The surface that the nanobody covers on its target, a Crp/Fnr family transcriptional regulator from Bacteroidota, is made mostly of loops, with some neighbouring strands, and mixes aromatic and charged side chains.

Target sequence: MNEKSNLWFFEEVDLFNVLCPHKTAGLQDKHEFTTYKKNEFIYFADEQAKYIYMIAEGRVKIGHYSDDGKEIVKAILGAGEIFGELALTGEERRADFAQAMDDNTNVCPVSIDEMRGLMADNKELSFKIYKLIGLRIRKLERKVESLVFKDARTRVIEFLKDAAAWKGKKVGFETMIPTKLTHKDIANLTGTSRQTVTTILNELKEANLINFDRRKILIRDLEQLK

Starting nanobody: QVQLVESGGRLVQTGGSLRLSCAASGDTDSILYMGWFRQAPGKEREFVAAITPSTGKTYYADSVAGRFTISRDNAKNTVALQMNSLKPEDTAIYYCAASVERKNYPPRYYWGQGTQVTVSS

Predicted complex (target, then binder):
Amino acid sequence: MNEKSNLWFFEEVDLFNVLCPHKTAGLQDKHEFTTYKKNEFIYFADEQAKYIYMIAEGRVKIGHYSDDGKEIVKAILGAGEIFGELALTGEERRADFAQAMDDNTNVCPVSIDEMRGLMADNKELSFKIYKLIGLRIRKLERKVESLVFKDARTRVIEFLKDAAAWKGKKVGFETMIPTKLTHKDIANLTGTSRQTVTTILNELKEANLINFDRRKILIRDLEQLK
Amino acid sequence: QVQLVESGGRLVQTGGSLRLSCAASGDTDSILYMGWFRQAPGKEREFVAAITPSTGKTYYADSVAGRFTISRDNAKNTVALQMNSLKPEDTAIYYCAASVERKNYPPRYYWGQGTQVTVSS
Repeated sequence: MNEKSNLWFFEEVDLFNVLCPHKTAGLQDKHEFTTYKKNEFIYFADEQAKYIYMIAEGRVKIGHYSDDGKEIVKAILGAGEIFGELALTGEERRADFAQAMDDNTNVCPVSIDEMRGLMADNKELSFKIYKLIGLRIRKLERKVESLVFKDARTRVIEFLKDAAAWKGKKVGFETMIPTKLTHKDIANLTGTSRQTVTTILNELKEANLINFDRRKILIRDLEQLK
Repeated sequence: QVQLVESGGRLVQTGGSLRLSCAASGDTDSILYMGWFRQAPGKEREFVAAITPSTGKTYYADSVAGRFTISRDNAKNTVALQMNSLKPEDTAIYYCAASVERKNYPPRYYWGQGTQVTVSS
């Protein structure tokens, strides 16, 4: 991570070692209370926001249910990422749930008071937390712009391109995205319906721009995916 | 220290109704919410419904909204799931679950053993 700025020295602070010291030093007797099975809720809506969390292993879905039961997914986070951080900025009760997506999802909880103490004692940690929040705000701004100015087809295509850049693997001249995301998950992440995502993906498949099954999406040529 | 016991699972015909019950015992004053999950053969466990004891607010998954009703009996620390208009897709083991607040630790999720619901064609 050799960025062209003096801020590169902040990349040396390993948030995992600071926030998950027991995982770094070995397992502690807290392990069974911080490990979740697939689909368990780490917290649910209306709970008091007393902790922030770092993901040590597994994936966590952040979302909420509308009044008519529709699931709205705001993010899917993996190891090394932090969630529940709005507790630091004044959230008293959770607006969202956090749900484990994998068996053996392991998180490191840090109380609000403990986290504030750590940040007060370590300016590098504080800067990393501010940078994380800033990047999430930027990502949210891009999502809002996308919803205002882009149609559903464009949003799904941009999702596929982002996924390819993040997790894509070259297979010959093609790019493979290994994913367990359902069409409903993609719909939630792109702000549209499951039926619309299925229609769009089938249209892209019929145009020979992608292929897909339950475990992967294959993009024939990233530059032609429009 | 919360124990959850489900009851009421059985075989029913398509279009029928069934009521599941879950009794909580132990440190029930620490329960933040109670709910139901289900797991069909070969599928992942999924959220069905939840209720917050303090406010009585209810939540439902899309697949059951309008057909299932979660309710609670304050006097007995029980939560019920009334299931109407049952479909073969509702066949699953239904698990009662509770989120329980703990001192000095984040809330923990407790599970019952599950009760089998089978909906025949």

Numbering runs sequentially along each chain and follows no antibody scheme. At the start, target Phe41 and Phe44 lie against binder Tyr33, Phe37, Phe47, Ala50, Tyr59 and Tyr109, while CDR3 also reaches across to target Lys50, Tyr51, Tyr53 and Pro109. All structures and outcomes here come from a model's prediction of the interface, and none is measured. Each mutant is made from, and compared with, the best design so far, called the incumbent.

The first mutant combines Tyr33Lys in CDR1 with Tyr59Lys in CDR2. Both tyrosines rest on target Phe44, and Tyr33 also meets target Glu47. The mutant is predicted to bind far worse, and no reliable complex emerges. Exchanging rings for charges around Phe44 is a plausible cause, but the two replacements cannot be judged separately.

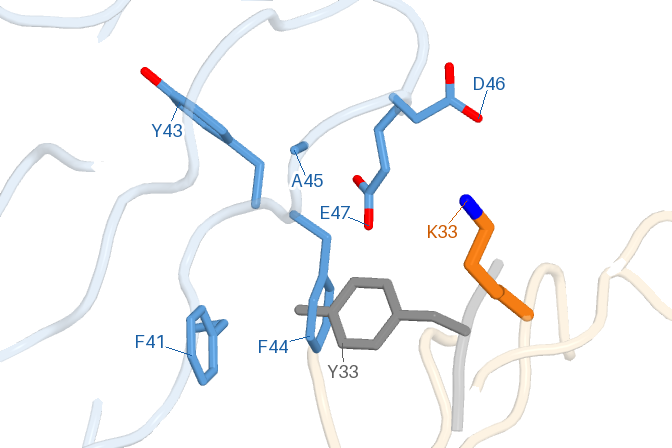
Tyr33Lys near target Phe41, Phe44 and Glu47, with the old side chain in gray, the new one in orange and target residues in blue. The close-ups each come from a single predicted structure, whose polar contacts are dashed; the text follows the consensus of the predictions, so the two can differ.

Asn104Ile changes a CDR3 residue that only grazes target Tyr51. Computed binding goes down sharply, and the nanobody can no longer be placed with confidence. So light a contact does not explain the loss; the asparagine may support a loop shape that branched isoleucine disfavors.

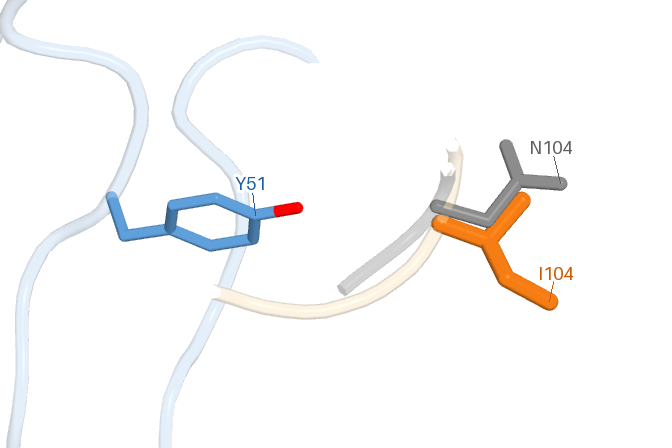
Asn104Ile beside target Tyr51.

Thr52Met in CDR2 comes together with Pro106Gly in CDR3. Thr52 scarcely reaches target Asp46, whereas Pro106 sits against target Tyr51, Tyr53 and Pro109. The predicted effect is positive, and the double mutant becomes the incumbent. Met52 lies against target Glu47, and Gly106 only brushes target Tyr36, Tyr53 and Pro109. Binder Lys57 gains a salt bridge to target Asp46, and binder Phe37 meets target Asn39. The backbone hydrogen bond to target Tyr51 passes from binder Tyr105 to Asn104, while that between binder Asp62 and target Gly69 disappears. Methionine's longer reach, a resettled CDR3 or both could be responsible.

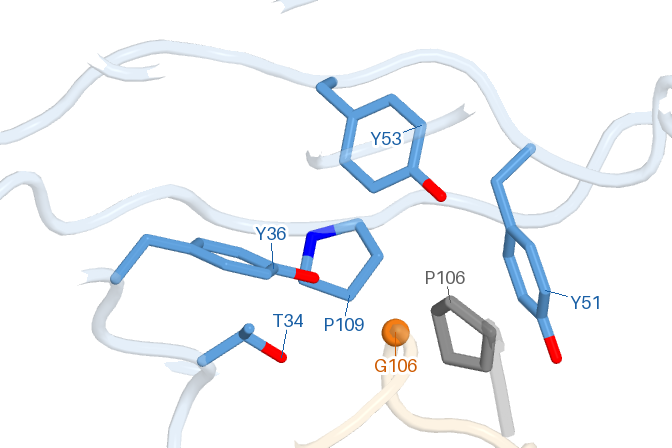
Pro106Gly with target Tyr36, Tyr51, Tyr53 and Pro109.

Arg102Tyr replaces a CDR3 arginine that, in this incumbent, forms a hydrogen bond with target Thr34. Computed binding goes down. The tyrosine makes only a glancing contact with target Tyr51, which probably does not repay the lost bond.

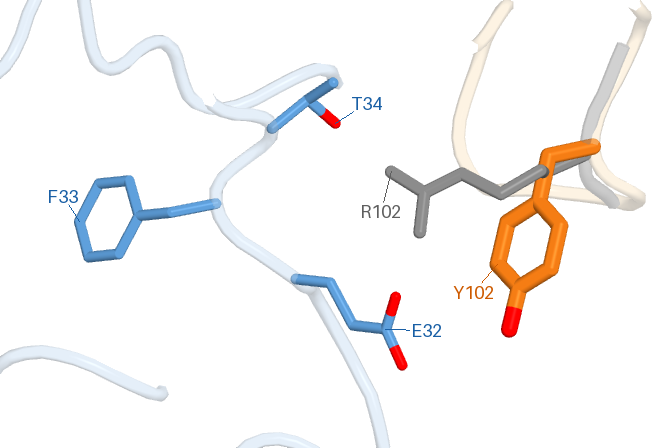
Arg102Tyr near target Glu32, Phe33 and Thr34.

Tyr105Phe removes the hydroxyl from a CDR3 ring in loose contact with target Glu32, Phe33, Thr34, Tyr51 and Pro109. The predicted effect is neutral, and the incumbent keeps its tyrosine. Phenylalanine still skims Thr34, Tyr51 and Pro109, suggesting that the hydroxyl contributes little.

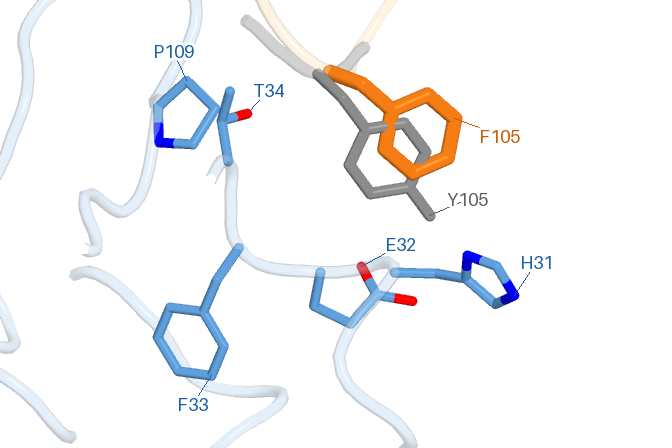
Tyr105Phe alongside target His31 to Thr34 and Pro109.

Gly106Ser adds a small polar side chain where glycine lightly touches target Tyr36, Tyr53 and Pro109. This mutant is predicted to bind worse. Serine leans on Tyr53 and forms a hydrogen bond to the backbone of target Phe33, so the contacts alone do not account for the decline. The loop may benefit from glycine's small size or backbone freedom.

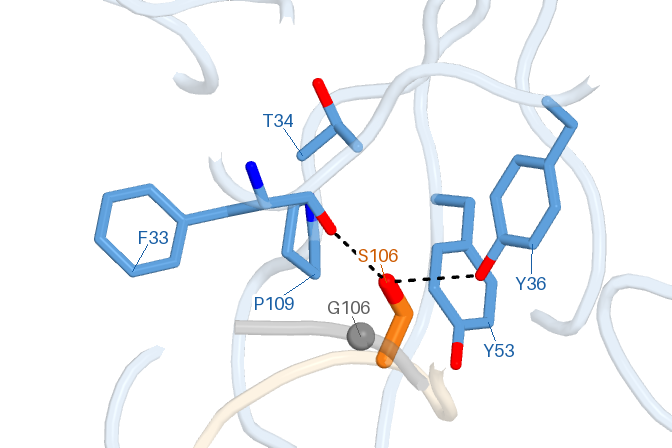
Gly106Ser with target Phe33, Tyr36, Tyr53 and Pro109.

In CDR1, Tyr33Phe alters a ring that now rests on target Phe41 and Phe44. Computed binding goes up, and the replacement is carried forward. The new ring keeps both partners, and elsewhere binder Asp62 recovers its backbone hydrogen bond with target Gly69. A wholly nonpolar ring probably suits this aromatic patch, since a hydroxyl is costly to shield from water unless it finds a partner.

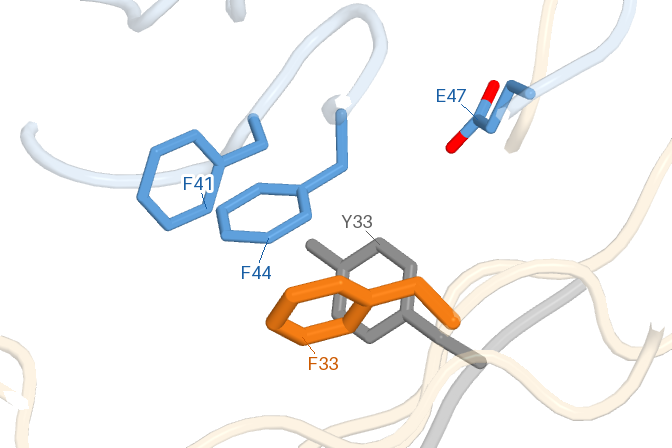
Tyr33Phe beside target Phe41, Phe44 and Glu47.

Gly106Met puts a long, flexible side chain at the glycine that skirts target Tyr36, Tyr53 and Pro109. The predicted effect is strongly negative, and the model finds no trustworthy arrangement of the complex. Together with the serine result, this suggests that a projecting side chain disturbs the seating of CDR3, the more so the larger it is.

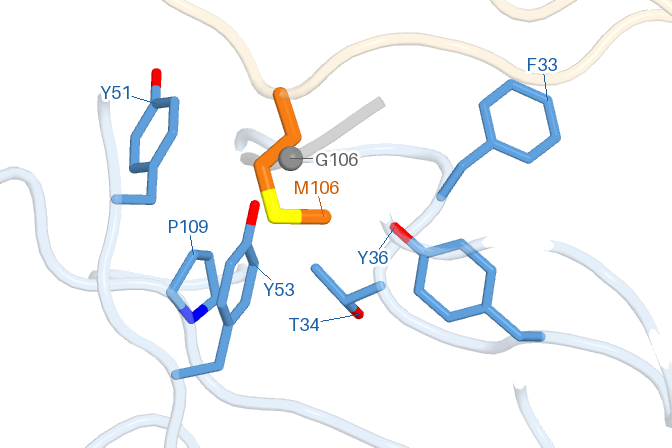
Gly106Met among target Tyr36, Tyr51, Tyr53 and Pro109.

Tyr109Phe changes a CDR3 residue that lies against target Tyr36, Glu40 and Phe41 and forms a hydrogen bond to the Phe41 backbone. The mutant is predicted to bind better and takes over as incumbent. Phe109 retains Glu40 and Phe41 but gives up the hydrogen bond and the Tyr36 contact, while binder Met52 gains contact with target Asp46. The polar bond is apparently dispensable, and a plain ring may settle more comfortably without it.

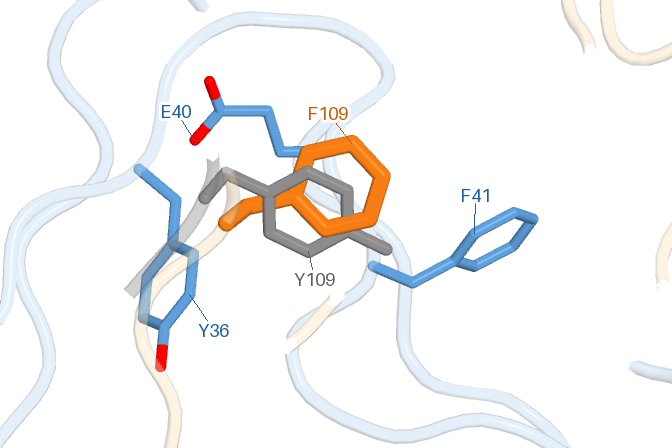
Tyr109Phe with target Tyr36, Glu40 and Phe41.

Phe109Thr exchanges that ring, seated on target Glu40 and Phe41, for a short polar side chain. Computed binding goes down steeply. Threonine keeps only Glu40; elsewhere, binder Glu44 gains packing against target Lys38, and binder Asp62 loses its packing against target Gly69. The likeliest cost is the lost cover over Phe41.

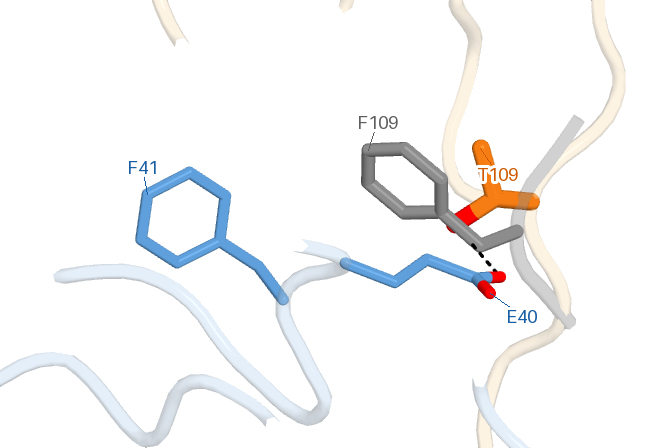
Phe109Thr next to target Glu40 and Phe41.

Phe109Trp instead enlarges the ring that meets target Glu40 and Phe41. The predicted effect is negative and large. Tryptophan keeps both partners and restores the Tyr36 contact and backbone hydrogen bond that tyrosine makes. Binder Tyr59 adds hydrogen bonds to target Asp46 and the Ala45 backbone, and binder Glu44 packs against target Lys38. However, binder Phe33 loses target Phe41, and binder Met52 loses target Phe44 and Glu47. The bulkier ring seems to gain its contacts at the expense of the central packing.

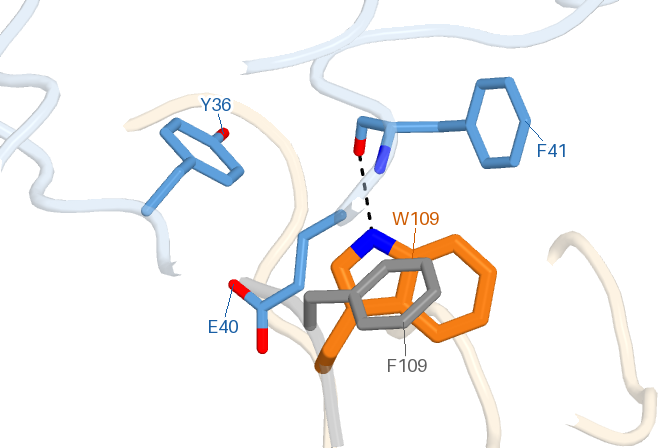
Phe109Trp with target Tyr36, Glu40 and Phe41.

Phe33Glu places an acid where the binder's CDR1 ring contacts target Phe41 and Phe44. This mutant is predicted to bind much worse. Glutamate keeps Phe44, loses Phe41 and sits close to the like charge of target Glu47. Binder Phe47 and Tyr59 both lose Phe44, and binder Thr55 loses its hydrogen bond to target Asp46. Repulsion and the missing ring probably combine to loosen the whole patch.

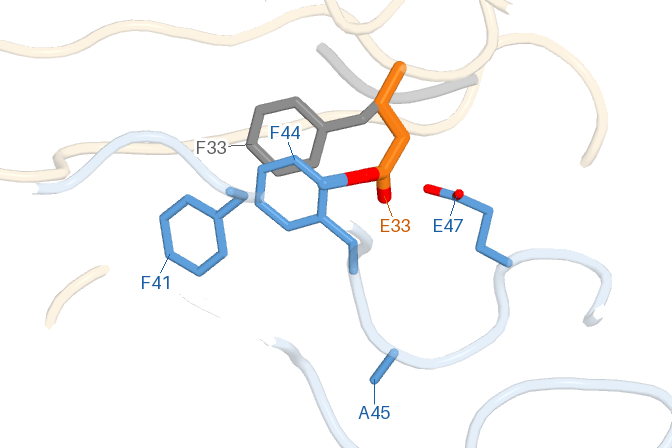
Phe33Glu near target Phe41, Phe44, Ala45 and Glu47.

In CDR2, Thr55Arg replaces a threonine that both touches and hydrogen-bonds to target Asp46. Computed binding is essentially unchanged, so Thr55 stays. Arginine forms a salt bridge with Asp46 but also approaches target Arg93, and the attraction and repulsion may cancel.

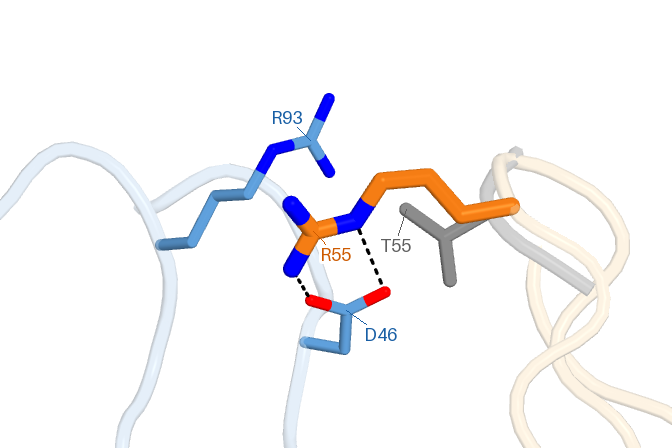
Thr55Arg with target Asp46 and Arg93.

Arg108Trp changes a CDR3 residue with no consistent contact on the target. The mutant is predicted to bind about as well as the incumbent and is not adopted. Tryptophan rests on target Thr34, and binder Arg102 gains packing against target Tyr51 and Pro109. Backbone hydrogen bonds are lost, however, from binder Arg102 and Asn104 to target Tyr51 and from binder Pro107 to target Tyr36. The exchange appears to be roughly even.

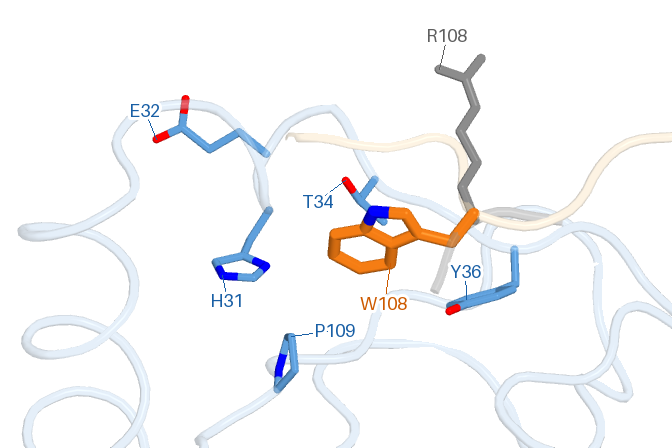
Arg108Trp near target His31, Thr34, Tyr36 and Pro109.

Phe33Arg brings a positive charge to the binder position that lies on target Phe41 and Phe44. The predicted effect is negative. Arginine holds Phe44 and forms a salt bridge with target Glu47, but no longer contacts Phe41. Binder Met52 also loses Phe44, while binder Phe37 gains target Asn39. The complementary charge may explain why arginine costs less than glutamate, though it does not seem to make up for the ring.

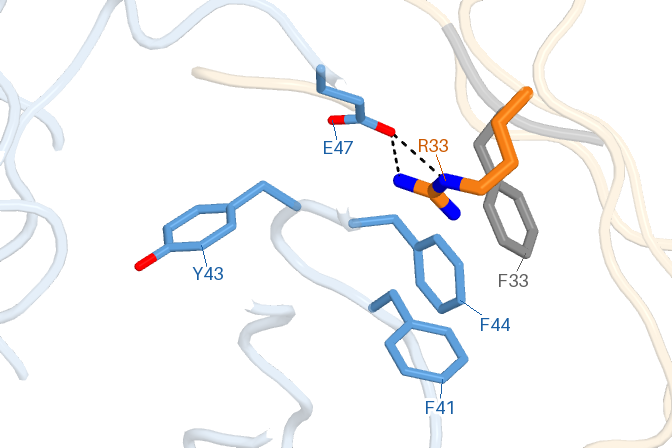
Phe33Arg beside target Phe41, Phe44 and Glu47.

The best design overall carries Tyr33Phe, Thr52Met, Pro106Gly and Tyr109Phe. It is predicted to bind far better than the starting nanobody, and its interface is modelled with confidence.

Final sequence: QVQLVESGGRLVQTGGSLRLSCAASGDTDSILFMGWFRQAPGKEREFVAAIMPSTGKTYYADSVAGRFTISRDNAKNTVALQMNSLKPEDTAIYYCAASVERKNYGPRFYWGQGTQVTVSS

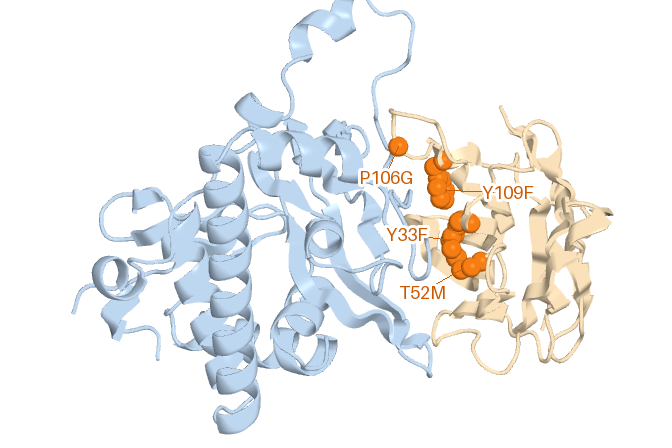
The whole final complex, with the target in pale blue, the binder in pale orange and the side chains that differ from the start as orange spheres.

The predictions favor a binder that covers target Phe41 and Phe44 with closely fitted nonpolar side chains. Phenylalanine is the best residue tried at binder positions 33 and 109, and Phe37, Phe47, Ala50, Met52 and Tyr59 complete that cover. Around it, binder Glu44, Lys57, Asp62 and Glu101 form salt bridges with target Lys38, Asp46, Lys70 and Lys50, respectively, although their individual worth is untested. CDR3 holds target Thr34, Tyr36 and Tyr51 through its backbone and fares best with Arg102, Asn104 and Gly106, though the gain from Gly106 cannot be separated from that of Met52. Binder positions 55, 105 and 108 tolerate the replacements tried without benefiting from them. The predictions argue against charge at position 33, a much smaller or larger residue at 109, a projecting side chain at 106, and any new hydrogen bond or salt bridge that comes at the expense of the aromatic packing.